# Reshaping a nanobody against a bacterial phosphatase domain

The target, a phosphotyrosine protein phosphatase I domain-containing protein from a Syntrophobacteraceae bacterium: MDEVQRKILFVCYGNACRSIMAEALARHYLGSSIQAASAGIAPLGHIPENTLLVLEELEVPSMGLHSKSIDAVPLDRFDCIINLSDMPLQAFIPRRFHDKVVDCHIQDPFGGSLDTYRKTRDLIEQVITNKLSGW

The starting nanobody: QVQLVESGGGSVQAGGSLRLSCAASGYTLSDAAVAWFRQAPGKGDERVAVIVYSRGLINYADSVKGRFTISQDNAKNTVYLQMNSLKPEDTALYYCASAPLYGDMPSYVNWGQGTQVTVSS

The site runs from target loop residues D86 and P88 through helical Q90 and F92 to R95, R96 and H98, with Y13 and D71 also involved. The binder meets it with all three CDRs and some framework. Numbering is sequential along each chain, without an antibody scheme.

Nothing here is measured: the structures and all effects on binding are computed. Each step mutates the best design so far, the parent, and is compared with it.

## Step 1: V50P, V52I, L57K

All three CDR2 residues pack against target F92, and L57 also touches target Y13. The variant is far inferior by the score and has no reliable pose. Proline may distort the strand, and lysine brings charge to an aromatic patch, but their effects cannot be separated.

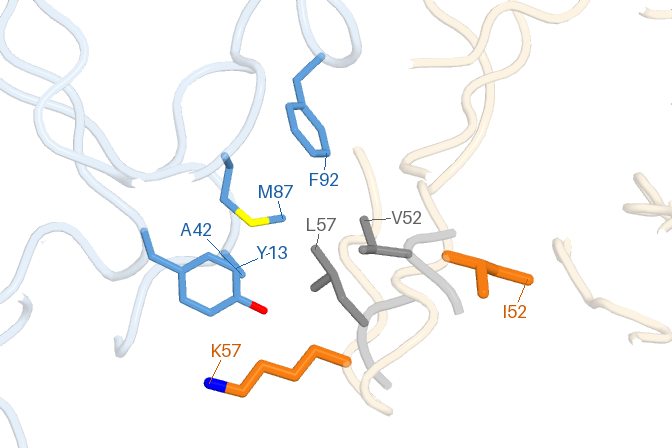
L57K and V52I near target Y13, A42, M87 and F92, with old side chains gray, new ones orange and target residues blue. Dashes in these pictures mark polar contacts in a single prediction; the text follows the consensus of the predictions, so the two can differ.

## Step 2: A33L, L57Y

A33 in CDR1 rests on target P88 and F92, while L57 reaches F92 from CDR2. Enlarging both is predicted to be very damaging. The placement becomes uncertain, perhaps because the space around F92 is crowded.

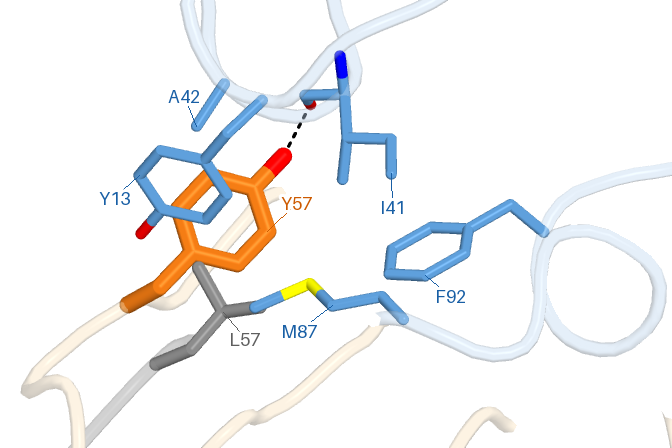
L57Y near target Y13, I41, A42, M87 and F92.

## Step 3: P100F

P100 in CDR3 only grazes target P88. Phenylalanine here is expected to hurt, and no convincing complex emerges. So faint a contact explains little; the proline may help shape the loop.

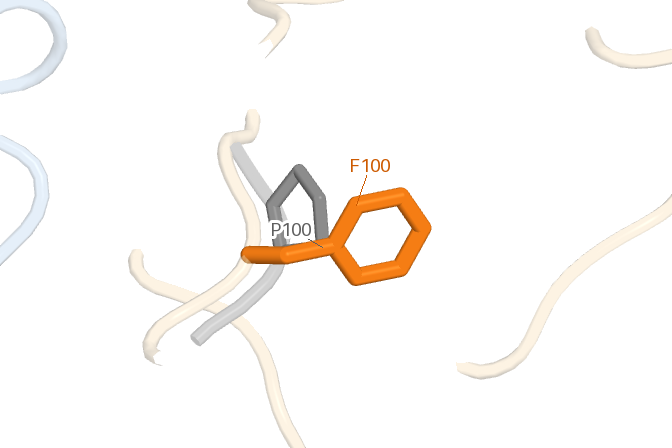
P100F, with no target residue close enough to draw.

## Step 4: V50L

This mutation lengthens a CDR2 side chain lying against target F92. By the score, the result is inferior. Leucine keeps the contact and framework F37 now also reaches F92, so the contacts do not explain the decline.

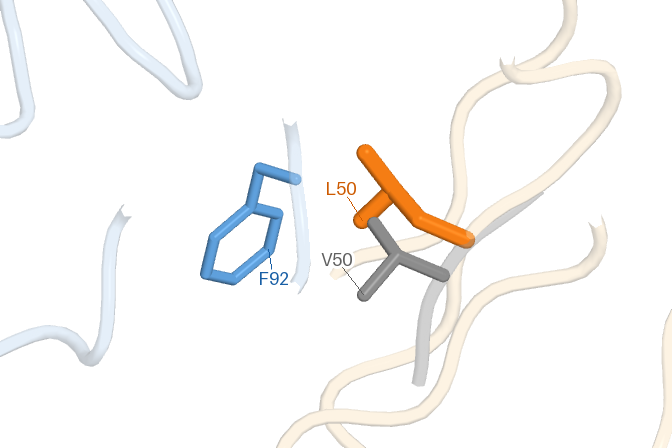
V50L beside target F92.

## Step 5: R55N, L101R

R55 in CDR2 forms a salt bridge with target D86, and L101 in CDR3 leans on target P88. The pair is expected to hurt badly, leaving no dependable pose. Either losing the ion pair or putting charge on a nonpolar contact could be responsible.

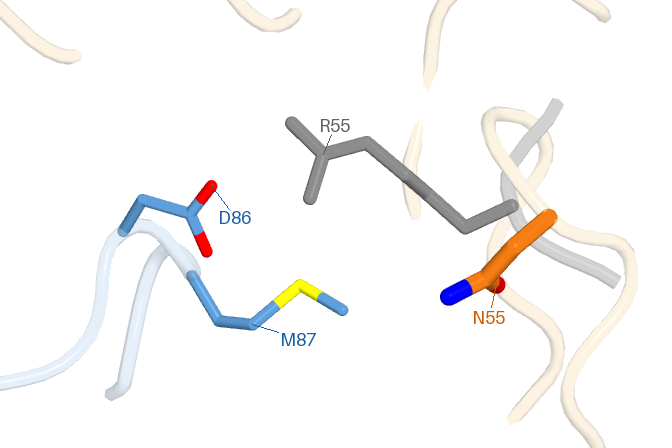
R55N near target D86 and M87, with the variant overlaid on the parent's pose.

## Step 6: A35I, L101D

A35 in CDR1 brushes target A91, and L101 covers target P88. The prediction is strongly damaging, with the binder's position unresolved. Aspartate might be repelled by nearby target D86, or isoleucine might not fit.

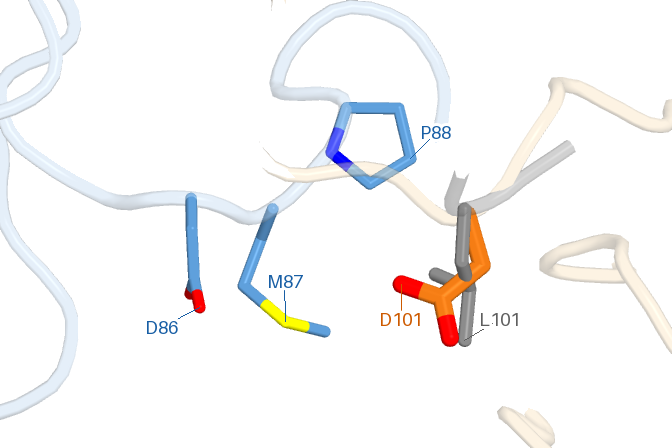
L101D near target D86, M87 and P88.

## Step 7: L57P

The leucine contacting target Y13 and F92 is now changed alone. Proline proves far inferior by the score, and the complex cannot be modelled with confidence. It probably lacks leucine's reach, and it also removes a backbone NH.

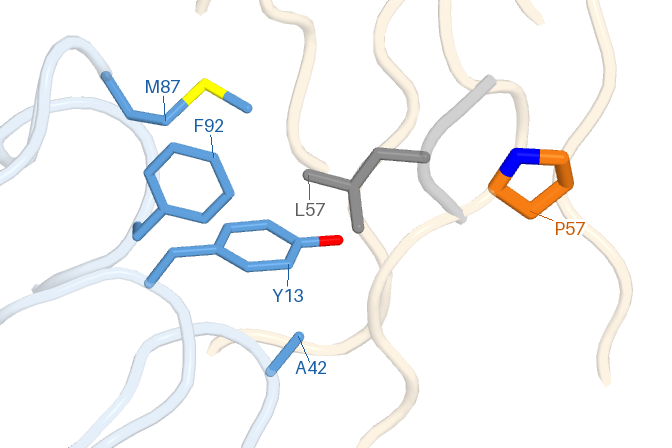
L57P near target Y13, A42, M87 and F92, with the variant overlaid on the parent's pose.

## Step 8: A35R, R55N, L101Y

These mutations replace a light touch on target A91, the bridge to target D86 and the packing on target P88. Together they are predicted to do severe damage. No trustworthy pose remains; the lost bridge is one suspect, and added bulk at 35 and 101 another.

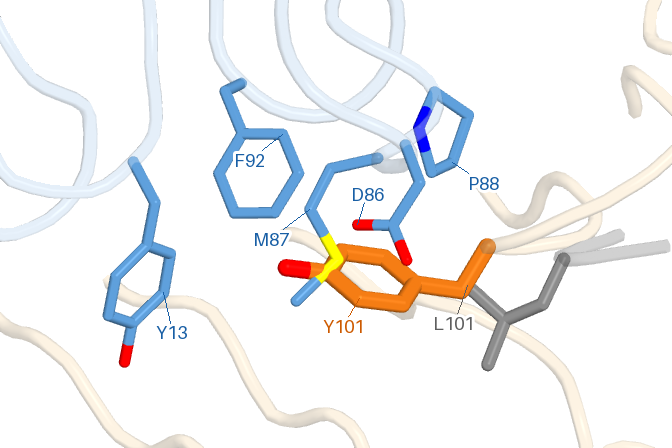
L101Y near target Y13, D86, M87, P88 and F92, with the variant overlaid on the parent's pose.

## Step 9: V50L, L57F, V109S

V50 and L57 flank target F92, while V109 in CDR3 sits against target Q90. The combination is expected to hurt greatly and yields no settled pose. It falls further than V50L alone, suggesting a cost from the ring at 57, the small polar serine at 109, or both.

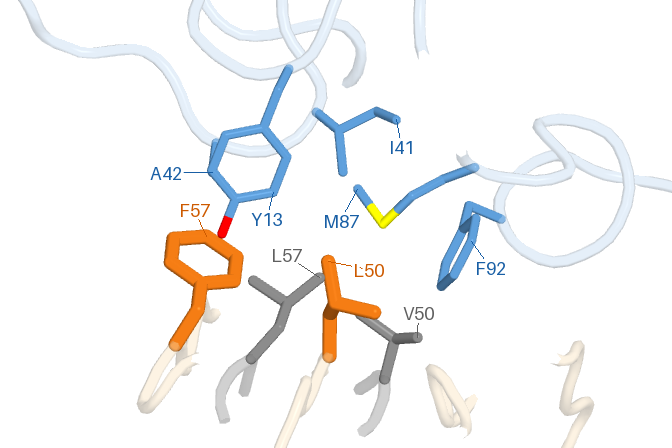
L57F and V50L near target Y13, I41, A42, M87 and F92.

## Step 10: R55P, L57I

Within CDR2, R55 pairs with target D86 and L57 meets target Y13 and F92. This variant is much inferior by the score, with no credible placement. Proline cannot make the salt bridge, and isoleucine's branching may fit poorly. The starting design remains the parent.

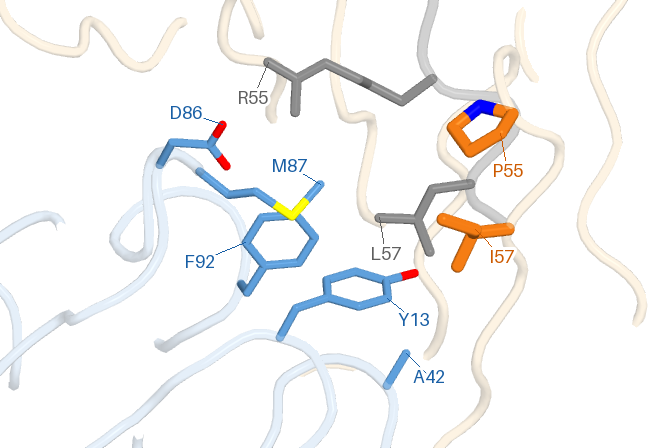
L57I and R55P near target Y13, A42, D86, M87 and F92.

## Step 11: Y108K

Y108 in CDR3 has no persistent contact with the target. Lysine is predicted to be advantageous, and this becomes the parent. It makes no lasting contact either, so any effect is presumably indirect, through loop shape or charge.

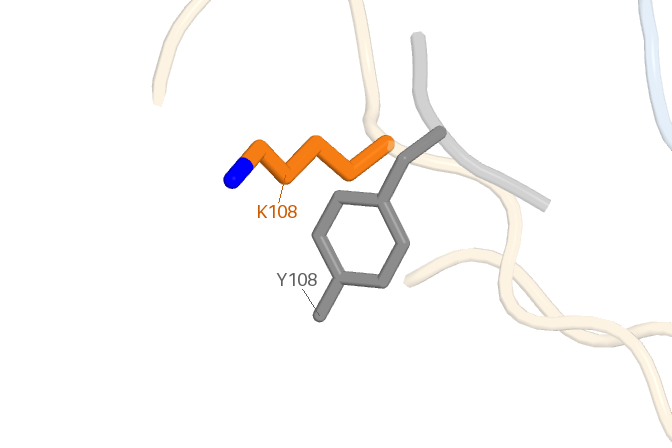
Y108K, with no target residue close enough to draw.

## Step 12: L101V, Y102G, P106G

In this parent's CDR3, L101 lies on target M87 and P88, Y102 has no stable contact, and P106 skims target D103. The trio is superior by the score and is carried forward.

Binder V101 keeps only the M87 contact, G106 still skims D103, and binder S107 loses its packing on P88. G102 gains a backbone-to-backbone hydrogen bond with target D86. Smaller, more flexible residues may let the loop approach closely enough to form it, though no mutation is isolated.

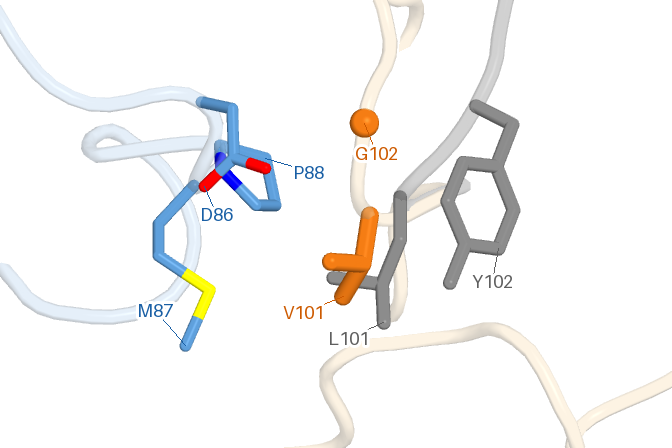
L101V and Y102G near target D86, M87 and P88.

## Step 13: M105I

M105 in CDR3 packs against target D103. Isoleucine is predicted to be tolerated, without a clear gain, so the parent stands. The contact persists, and an aspartate probably has little preference between two nonpolar neighbours.

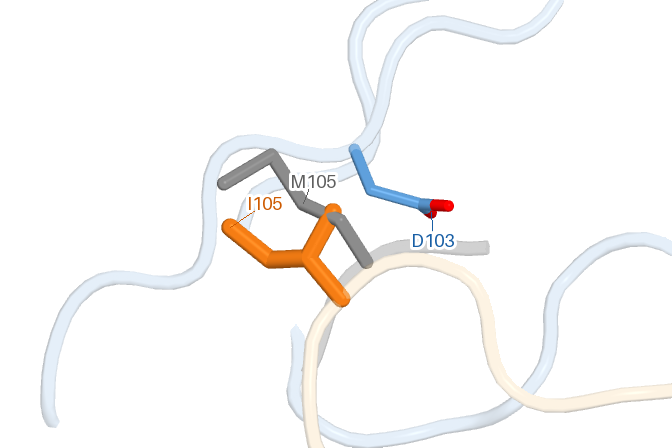
M105I beside target D103.

## Step 14: N59A, P100I, V101I

N59 in CDR2 hydrogen-bonds to the backbone of target I41; binder P100 grazes target P88, and binder V101 touches target M87. The score is essentially level, and the parent is retained.

A59 loses the bond and just reaches target D71, while both isoleucines keep their predecessors' contacts. L57 gains target A42 and M105 leaves target D103, so gains and losses may cancel. Proline at 100 appears dispensable here, which suggests that phenylalanine itself was the difficulty in step 3.

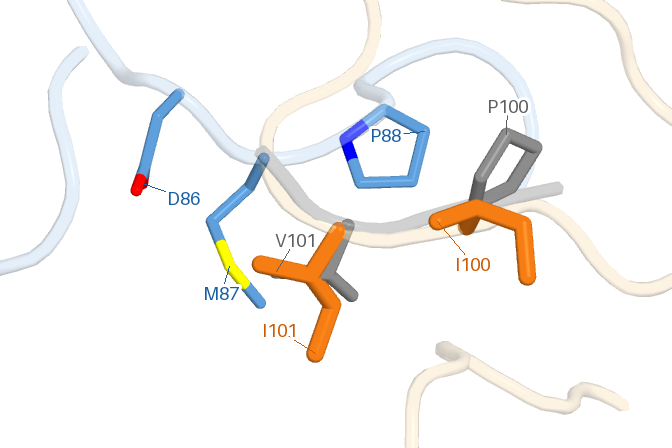
V101I and P100I near target D86, M87 and P88.

## Step 15: A35L, V52F

A35 lightly touches target A91, and V52 now rests on target M87. These larger side chains are expected to hurt severely. The pose becomes unreliable, plausibly through crowding at either position.

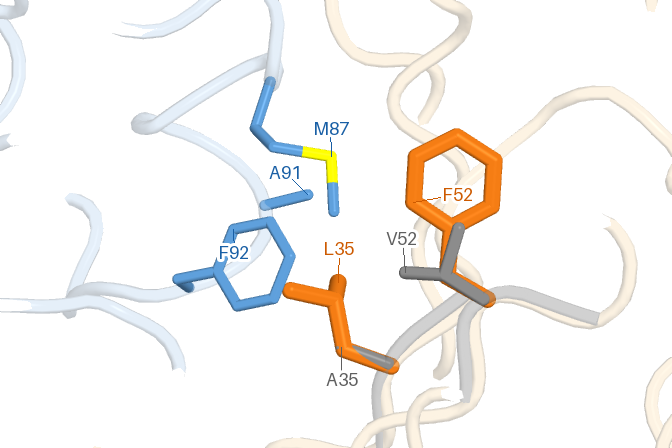
V52F and A35L near target M87, A91 and F92, with the variant overlaid on the parent's pose.

## Step 16: V50L, V109L

The two valines contact target F92 and Q90, respectively. Lengthening both is predicted to be advantageous, giving a new parent.

Each leucine keeps its partner and adds target A91. In the framework, F37 trades target I93 for H98, and D45 gains packing on target R95 and a hydrogen bond to the R96 backbone. Binder R47 loses its bridge to target D71 and its bond to the F92 backbone. Since V50L alone hurt earlier, L109 is the likelier contributor, but the background has changed too.

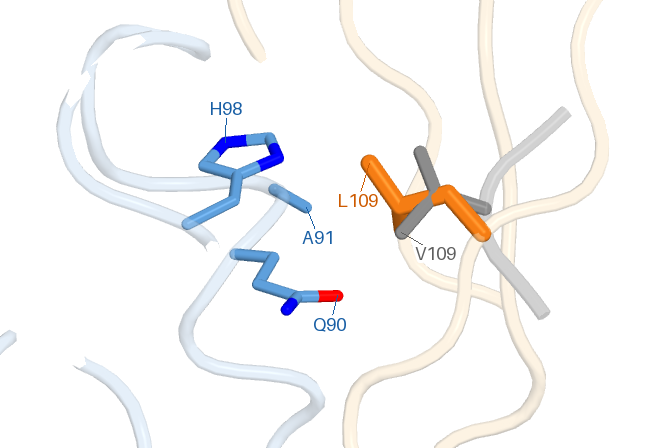
V109L near target Q90, A91 and H98.

## Step 17: L50V, M105E

L50 packs on target A91 and F92, while M105 now has no consistent target contact. The variant is superior by the score and is kept.

V50 holds both contacts, binder A33 regains target F92, and E105 has no steady partner. Valine may leave F92 more room to settle, although the glutamate could contribute indirectly.

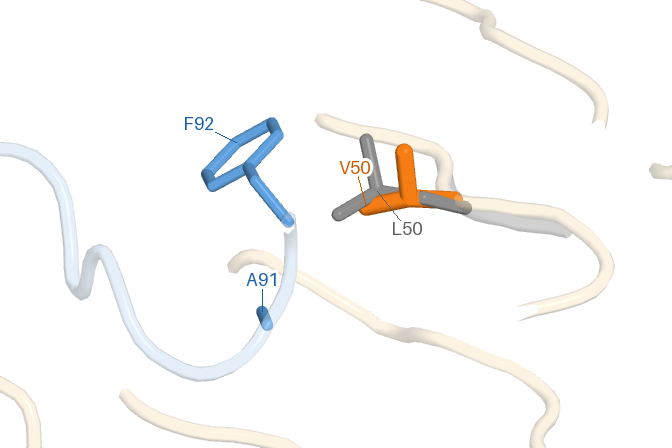
L50V beside target A91 and F92.

## The resulting design

The best design, from step 17: QVQLVESGGGSVQAGGSLRLSCAASGYTLSDAAVAWFRQAPGKGDERVAVIVYSRGLINYADSVKGRFTISQDNAKNTVYLQMNSLKPEDTALYYCASAPVGGDEGSKLNWGQGTQVTVSS

It carries L101V, Y102G, M105E, P106G, Y108K and V109L, all in CDR3. It is far superior to the start by the score, and its interface is modelled with confidence.

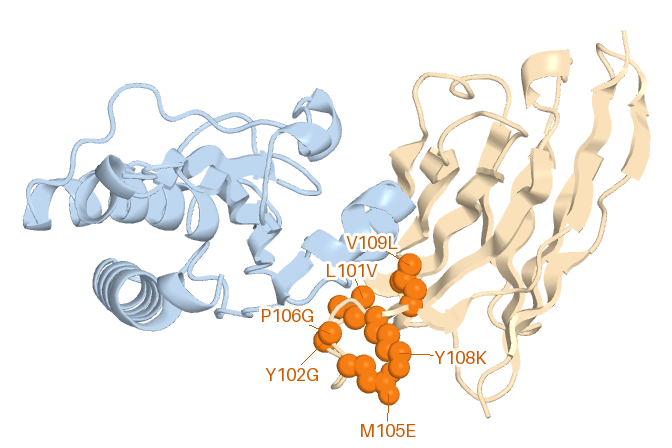
The final complex, with the target pale blue, the binder pale orange and side chains that differ from the start as orange spheres.

## What this target wants

The predictions favor compact nonpolar side chains around target M87, P88, A91 and F92: binder A33, A35, V50, V52, L57 and A99. In CDR3, they favor valine or isoleucine at 101 against M87, a glycine at 102 whose backbone bonds to target D86, and leucine at 109 over target Q90 and A91. Lysine at 108 is favored without a steady contact.

Polar contacts border this core. Binder R55 bridges to target D86, N59 hydrogen-bonds to target D71, and S107 bonds to target N83, D103 and the L89 backbone. In the framework, D45 pairs with target R96, F37 packs on target A91, P94 and H98, and W111 on target R95 and H98; none of these three is mutated in any step.

The predictions argue against extra bulk at binder 33, 35 and 52, replacing R55 or L57, proline in CDR2, charge or an aromatic ring at 101, and phenylalanine at 100. Only L57P and P100F are isolated among these, so the rest are cautions drawn from combined mutations.